Side-chain replacements in a nanobody directed at a DUF5666 protein

The target was a DUF5666 domain-containing protein from Gemmatimonadetes, and the binder was a nanobody (VHH) of 118 residues.

Target sequence: MIRFLTRRDAVRTFPGLGALSILLLVPGHAFAQAHPNPATPDSLRQIQTMEPRIGPPGTEVSLYTENIPLQARVVVGLGAIGTGFEELGTGDQGEFGEIGATVSVPETATWDRAVVFIIFNGNFAPTGLSDPFHVTDEAGRIQRTGMIAGQENGCVTFEDRDGYAYTLAGNLGDAATGDYLIVEGAASRSVACPHADTIEVDRMEETEPFERPGPEPFR

Starting nanobody: QVQLVESGGGLVQAGGSLRLSCAASGSISSKYWMGWYRQAPGKQRDFLAVILNGGFALYADSVKGRFTISRDNAKNTAYLQMNSLKVEDTAVYYCAAPQPGDPGKMYWGQGTQVTVSS

A model of the two together, with the target as the first chain:
Amino acid sequence: MIRFLTRRDAVRTFPGLGALSILLLVPGHAFAQAHPNPATPDSLRQIQTMEPRIGPPGTEVSLYTENIPLQARVVVGLGAIGTGFEELGTGDQGEFGEIGATVSVPETATWDRAVVFIIFNGNFAPTGLSDPFHVTDEAGRIQRTGMIAGQENGCVTFEDRDGYAYTLAGNLGDAATGDYLIVEGAASRSVACPHADTIEVDRMEETEPFERPGPEPFR
Amino acid sequence: QVQLVESGGGLVQAGGSLRLSCAASGSISSKYWMGWYRQAPGKQRDFLAVILNGGFALYADSVKGRFTISRDNAKNTAYLQMNSLKVEDTAVYYCAAPQPGDPGKMYWGQGTQVTVSS
């Protein structure tokens, strides 16, 4: 189920505290600097806000962006490599170019792969993508298959089979750069290391080397 | 200007398979998505599948599990493998790719006819 938010809807969602006014007071970066370099062709825009970024099926996720040119219809979907696409709803773009939606993580989403939210126009041309959203189990954990890509400044980088990068924290035992692993643990975010997406590893096992599906992950 | 040329359509019996190809010429970057759509007589054009940069594929529910989109970036070509074809899959199949600089605007191919007989 999907609900499109306008500025009025955002105000009703935040009762009388002027939350919409606070959002409108974000300094000068809310619009012009969110666009990619105009001299470079760009077929997709980065969705500017996704909250939360982690949660189990049924989690309500707020999406907001102003960087997609006006289009006749807005369709919001969810997908991952090889799992197909689930349409979460349709609606309209606001009069100031804003797209705001609250969507639920579907029951079909699984904890073992990151997903992304996708905005389509009425012809199902992709126009926007979110950062990875991490679907958890009931205990707040995720599972990822990947490889330890490096260790620098106390930060252990793990690249999953889809090319997304993580910081691994917790007890890593004898794990080393070049190891192919299935890791499980609590998903979190941290500013301590270059890759904010963090897995607090509480279980891991070796796996066979794999070929990555593609060279560039979604960001 | 970009040209998209579809091929591989034809007549096939229900339950059969076809593989469609879409060769892109011109300045289509491997960073751009490519997609497949179809239009049956008297109906609106329907989305089928899109493949994003890095091989990430998305499908309409109506074809999920039967159709597979793939891409060869070296040949600048997208493919649609269609299995377990039904009479309801009869349509003109179109390839699409984005116009640079304008999200949501597309180039379209001229289409290839797929006819599924019972």
């Amino acid at each position: 189920m999907i609900r499109f938010l306008t500025r009025r809807d955002a105000v009703r969602t935040f009762p009388g505290l002027g939350a919409l006014s606070i959002l409108l007071l974000v300094p000068g970066h809310a619009f012009a600097q969110a666009h990619p370099n105009p001299a470079t062709p760009d077929s997709l825009r980065q969705i500017q806000t996704m909250e939360p970024r982690i949660g189990p099926p049924g989690t309500e996720v707020s999406l907001y962006t102003e960087n997609i040119p006006l289009q006749a219809r807005v369709v919001v979907g969810l997908g991952a490599i090889g799992t197909g696409f689930e349409e979460l709803g349709t609606g309209d773009q606001g009069e100031f170019g804003e797209i705001g939606a609250t969507v639920s993580v579907p029951e079909t989403a699984t904890w073992d792969r990151a997903v992304v939210f996708i905005i389509f126009n009425g012809n199902f041309a992709p126009t926007g993508l979110s950062d990875p959203f991490h679907v958890t189990d009931e205990a707040g954990r995720i599972q990822r298959t990947g490889m330890i890509a490096g260790q620098e400044n106390g930060c252990v980088t793990f690249e999953d089979r889809d090319g997304y990068a993580y910081t691994l924290a917790g007890n890593l035992g004898d794990a080393a750069t070049g190891d192919y692993l299935i890791v499980e643990g609590a998903a979190s975010r941290s500013v301590a290391c270059p890759h904010a997406d963090t897995i607090e590893v509480d279980r891991m096992e070796e796996t066979e080397p794999f070929e990555r599906p593609g060279p560039e992950p979604f960001r | 200007q970009v040209q998209l040329v579809e091929s591989g359509g034809g007549l096939v019996q229900a339950g059969g398979s076809l593989r469609l190809s879409c060769a892109a010429s011109g300045s289509i970057s491997s960073k751009y998505w490519m997609g497949w759509y179809r239009q049956a007589p008297g109906k609106q054009r329907d989305f089928l599948a899109v493949i994003l940069n890095g091989g990430f594929a998305l499908y309409a529910d109506s074809v999920k599990g039967r159709f597979t989109i793939s891409r060869d970036n070296a040949k600048n070509t997208a493919y649609l493998q269609m299995n377990s074809l039904k009479v309801e899959d009869t349509a003109v199949y179109y390839c699409a790719a984005p116009q640079p600089g304008d999200p949501g605007k597309m180039y379209w191919g001229q289409g290839t006819q797929v006819t599924v007989s019972s």

The site comprised a largely nonpolar set of strands, including target residues Gly77 to Ile81, Val116 and Ile118, and the neighbouring loops around Pro41 to Arg45, Pro69, and Asn123 to Pro126. Residues were numbered sequentially along each chain, without an antibody numbering scheme. All structures and changes in binding described here were computed predictions, not experimental observations. Each mutant was made from, and compared with, the best design up to that point, termed the incumbent.

1. With L52F, predicted binding suffered. Leu52, in the binder's CDR2, had rested against target Pro126 and Leu129, whereas the mutant could not be placed reliably on the target. A rigid aromatic ring may have been too bulky for the space that leucine occupied.

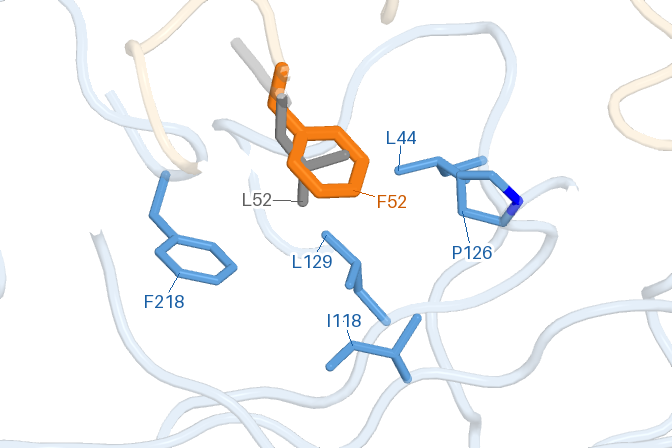
The L52F replacement, with the old side chain in gray, the new one in orange, and target residues including Leu44, Pro126 and Leu129 in blue. In every panel, a dashed line is a polar contact in that particular model; a bond that most other predictions lack is treated as absent in the text.

2. G104L yielded a binder predicted to grip the target less firmly than the incumbent did. The backbone of Gly104, in CDR3, had formed a hydrogen bond to target Asn121. No dependable binding mode emerged with leucine, perhaps because this close approach left little room for a side chain.

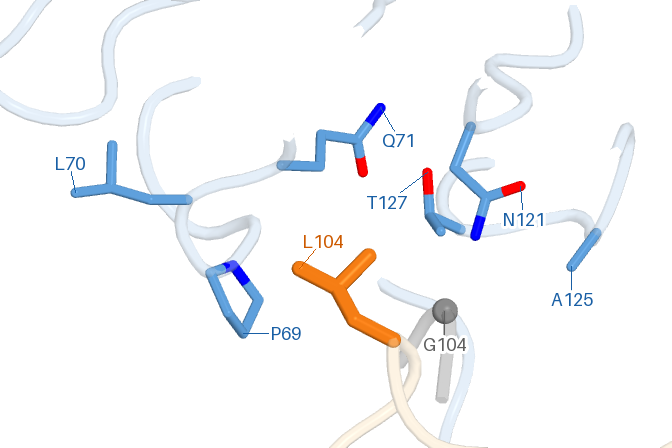
G104L beside target Pro69, Asn121 and Thr127.

3. For A57L, the prediction was better binding. Ala57, in CDR2, had only grazed target Ala80, Gly82 and Gly84, but leucine settled against Gly82, and binder Trp33 gained a hydrogen bond to the backbone of target Pro126. The longer side chain plausibly covered backbone that the target glycine left exposed. This mutant became the incumbent.

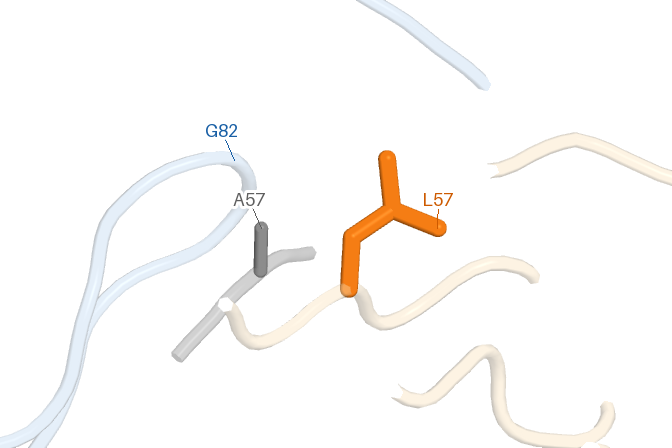
A57L beside target Gly82.

4. With P103D, modelled binding weakened. Pro103, in CDR3, had lain against target Ser43, Arg45, Pro69 and Thr127, while aspartate merely brushed Pro69. Binder Asp102 gained a salt bridge to target Arg45, but the hydrogen bonds from binder Trp33 and Gly104 were lost. The new charge pair apparently did not compensate for these bonds and the fit of the proline ring.

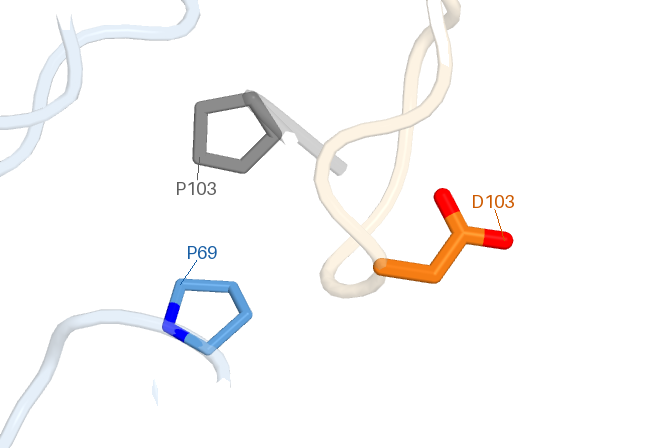
P103D near target Pro69, with the old binder superimposed on the new pose.

5. G104L, now on the Leu57 background, gave a binder expected to hold the target less firmly than the incumbent. Leucine made contact with target Pro69 and Gln71, but the backbone hydrogen bond to target Asn121 disappeared. This suggested that the close backbone approach of glycine was worth more than the added surface.

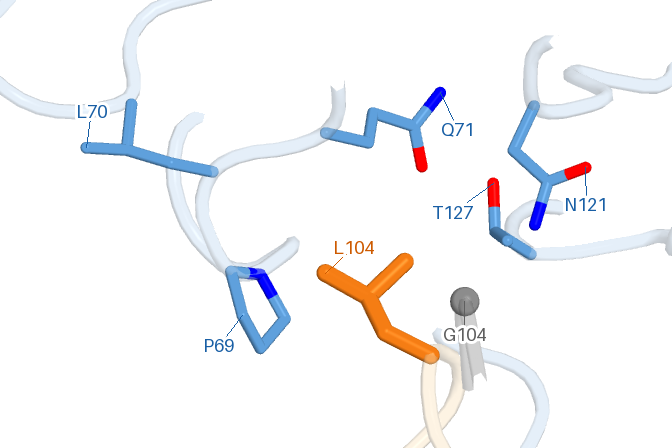
G104L among target Pro69, Leu70, Gln71 and Asn121.

6. For W33V, the computed verdict was much worse binding. Trp33, in CDR1, had covered target Ala125 and Pro126 and formed a hydrogen bond to the Pro126 backbone. The mutant had no trustworthy placement, probably because valine offered neither the broad face of the indole ring nor its hydrogen-bond donor.

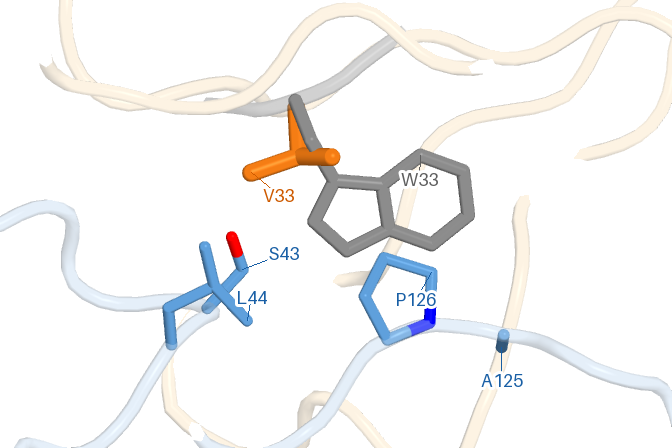
W33V superimposed on the earlier design's pose, near target Leu44, Ala125 and Pro126.

7. With F56I, predicted binding improved. Phe56, in CDR2, had contacted target Ala80, Ile81, Val116 and Ile118, of which isoleucine retained only Ile81. Binder Tyr37 gained contact with target Phe124, while binder Trp33 lost its hydrogen bond. A smaller hydrophobic residue may have eased the seating of the framework, although the contacts did not clearly explain the gain. The replacement was carried forward alongside A57L.

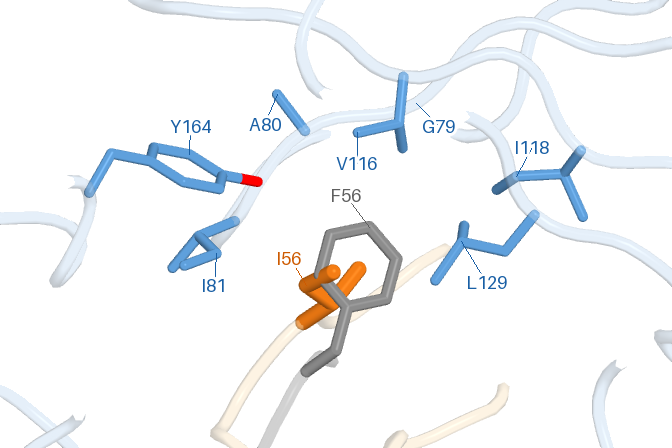
F56I with target Ala80, Ile81, Val116 and Ile118.

8. Y59W produced a binder with a looser predicted grip than the incumbent. Tyr59, in CDR2, had shared a backbone-to-backbone hydrogen bond with target Phe85; tryptophan lay against target Thr83 and Gly84 instead. The binder shifted, gaining a hydrogen bond from its Gly101 backbone to target Arg45 but losing contacts made by its Tyr37, Leu57 and Lys64. The larger ring may have pulled CDR2 out of register with the target strand.

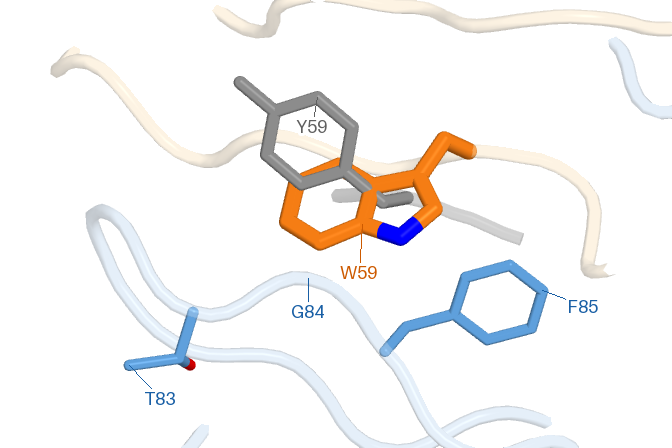
Y59W alongside target Thr83, Gly84 and Phe85.

9. For G104Y, the prediction was far poorer binding. Tyrosine reached target Pro69 and Leu70 and formed a hydrogen bond to the Leu70 backbone. However, the bond to target Asn121 was lost, and binder Pro103 parted from target Arg45 and Thr127. Accommodating the ring seemed to unseat the adjoining part of CDR3.

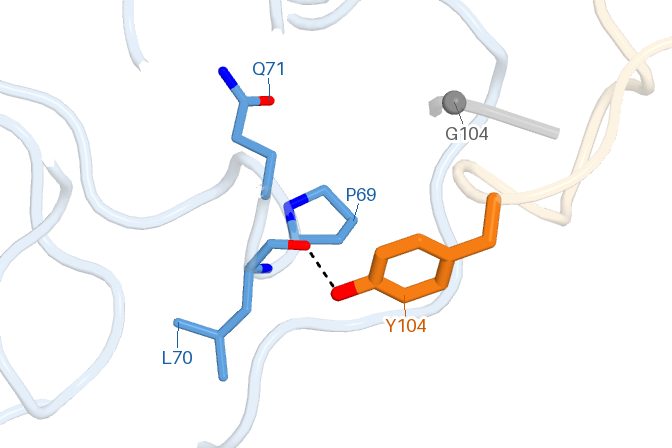
G104Y near target Pro69, Leu70 and Gln71, with the old binder superimposed on the new pose.

10. With L52V, modelled binding suffered severely. In this incumbent, binder Leu52 had leaned on target Leu44, and the valine mutant found no reliable orientation. Valine was presumably too short to span the gap. Since phenylalanine had also lost ground, hydrophobic character alone appeared insufficient here.

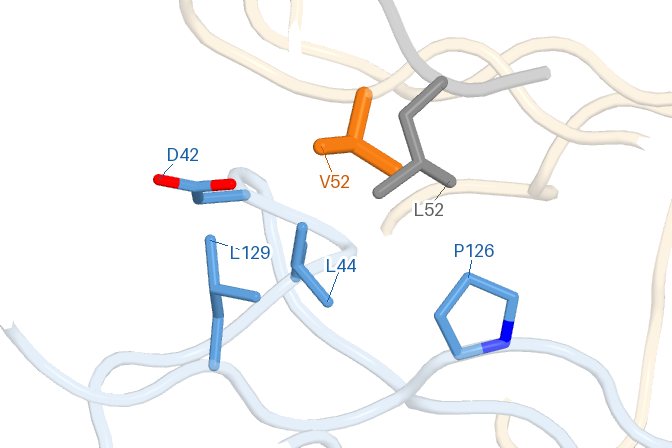
L52V with target Leu44, Pro126 and Leu129.

11. P103D, in a design now carrying Ile56, yielded a binder predicted to hold on much less firmly than the incumbent. The contacts of proline with target Arg45, Pro69 and Thr127 dwindled to a glancing touch on Pro69. The binder moved, its Leu57 and Tyr59 forming new interactions around target Gly82 while its Leu58 left target Phe85. As before, the rigid nonpolar ring appeared important for seating the loop.

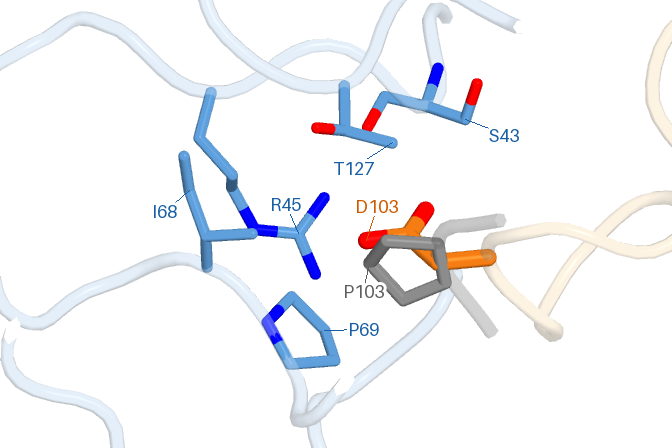
P103D among target Ser43, Arg45, Pro69 and Thr127.

12. For Y32V, the computed verdict was better binding. Tyr32, in CDR1, had contacted target Asp42, whereas valine met Pro41 as well. Binder Phe47, Ile56 and Leu57 gained contacts with target Phe120, Ala80 and Thr83, respectively, although binder Leu58, Lys64 and Pro98 gave up others. The compact side chain may have let CDR1 fit more closely against the target loop. This mutant became the incumbent.

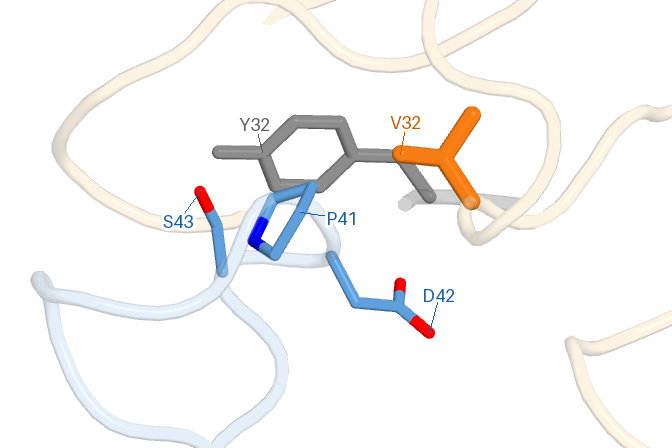
Y32V beside target Pro41, Asp42 and Ser43.

13. With G55S, predicted binding declined. Gly55, in CDR2, had only skimmed target Ala80 to Gly82; serine met target Pro215 as the binder shifted. Binder Leu57 engaged target Phe85, but in the framework Tyr37 exchanged target Phe124 for Asn123, and Phe47 lost target Phe120. Even a small side chain may have altered the turn enough to displace the framework.

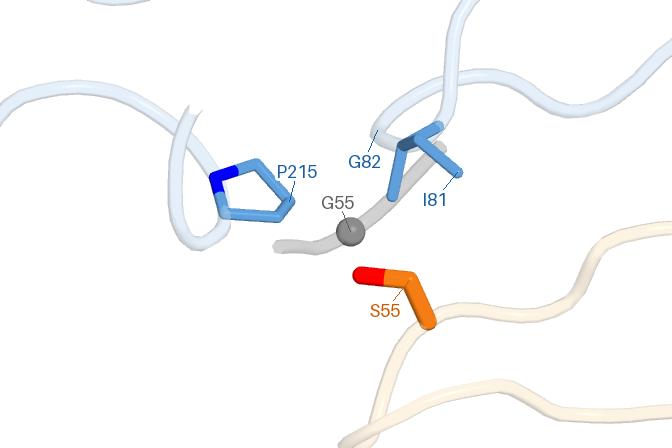
G55S with target Ile81, Gly82 and Pro215.

14. N53D gave a binder whose expected grip was far weaker than that of the incumbent. Neither residue at this CDR2 position touched the target consistently, so direct contacts did not explain the result. The binder reoriented, its Arg19 reaching target Phe218 and Arg219 while its Val32 left target Pro41 and Asp42. Repulsion between the new carboxylate and target Asp42 was one possible cause.

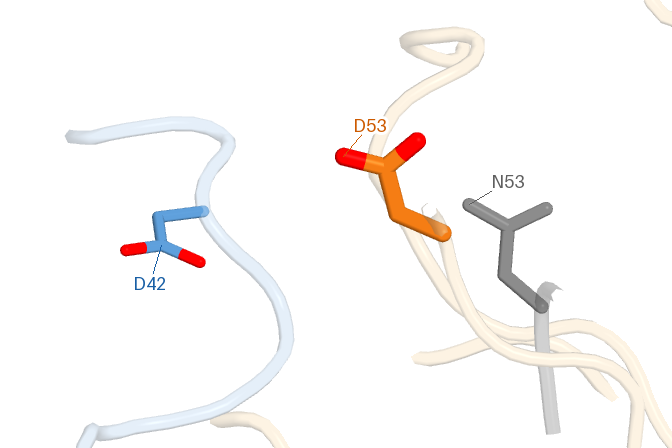
N53D shown with target Asp42.

15. For G104N, the prediction was much worse binding, even though asparagine formed hydrogen bonds to target Asn121 and the Pro69 backbone. Alongside some gains elsewhere, binder Tyr37 lost its packing against target Phe124, and binder Phe47 and Val50 lost target Phe120. The added polar bonds seemed to come at the expense of the hydrophobic interface, consistent with any side chain here disturbing the fit.

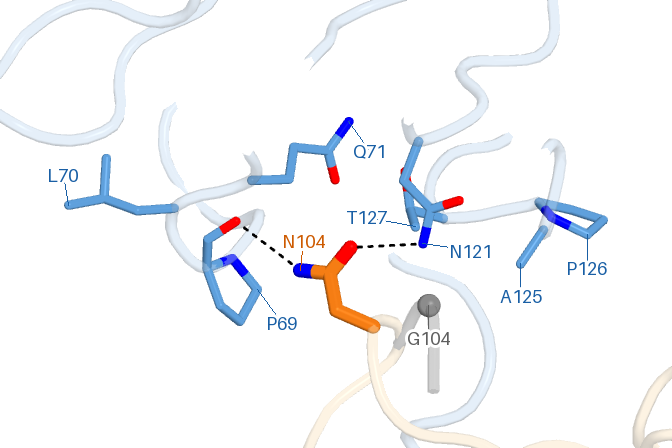
G104N among target Pro69, Asn121 and Thr127.

16. With L52I, modelled binding fell sharply. Binder Leu52 had nestled among target Leu44, Ile118, Pro126 and Leu129, whereas isoleucine kept only Ile118 and Pro126. The binder shifted, regaining the Trp33 hydrogen bond and a Leu58 contact but losing contacts at Val32, Val50 and Ile56. As the two residues are isomers, the position of the branch was the likely cause.

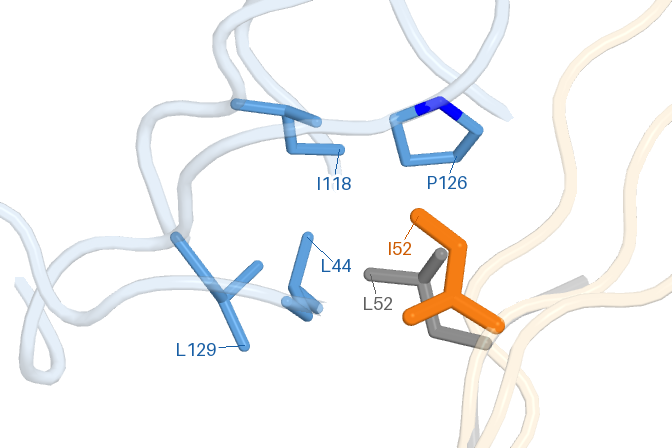
L52I with target Leu44, Ile118, Pro126 and Leu129.

The best design overall was Y32V+A57L+F56I. It was predicted to bind far better than the starting nanobody, and its interface was modelled with confidence.

Final sequence: QVQLVESGGGLVQAGGSLRLSCAASGSISSKVWMGWYRQAPGKQRDFLAVILNGGILLYADSVKGRFTISRDNAKNTAYLQMNSLKVEDTAVYYCAAPQPGDPGKMYWGQGTQVTVSS

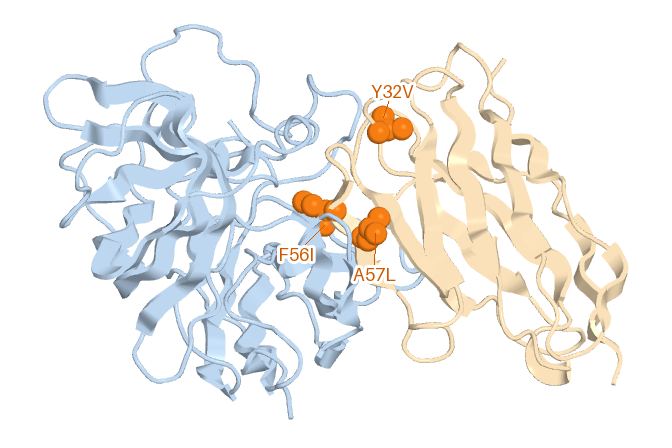
The whole final complex, with the target in pale blue, the binder in pale orange, and the side chains of Y32V+A57L+F56I as orange spheres.

Taken together, the predictions favoured a binder with closely fitted hydrophobic side chains. In CDR2, this meant Leu52 between target Leu44, Ile118, Pro126 and Leu129, an aliphatic Ile56 over target Gly79, Ala80 and Val116, and Leu57 reaching target Gly82 and Thr83. Backbone hydrogen bonds joined binder Leu57 and Tyr59 to target Ala80 and Phe85. In CDR1, the preference was for a compact Val32 beside target Pro41 and a broad Trp33 over target Ala125 and Pro126. In CDR3, it was for a rigid Pro103 followed by Gly104, whose backbone bonded to target Asn121.

Binder Tyr37, Phe47, Val50 and Leu58 covered the patch around target Phe120 and Phe124, and binder Lys64 and Asp102 formed salt bridges with target Glu86 and Arg45, although none of these positions was varied. The predictions disfavoured reshaping binder Leu52, shrinking Trp33, enlarging Tyr59, adding side chains at Gly55 or Gly104, and placing aspartate at positions 53 or 103. New local contacts generally did not improve predicted binding when they displaced the rest of the interface.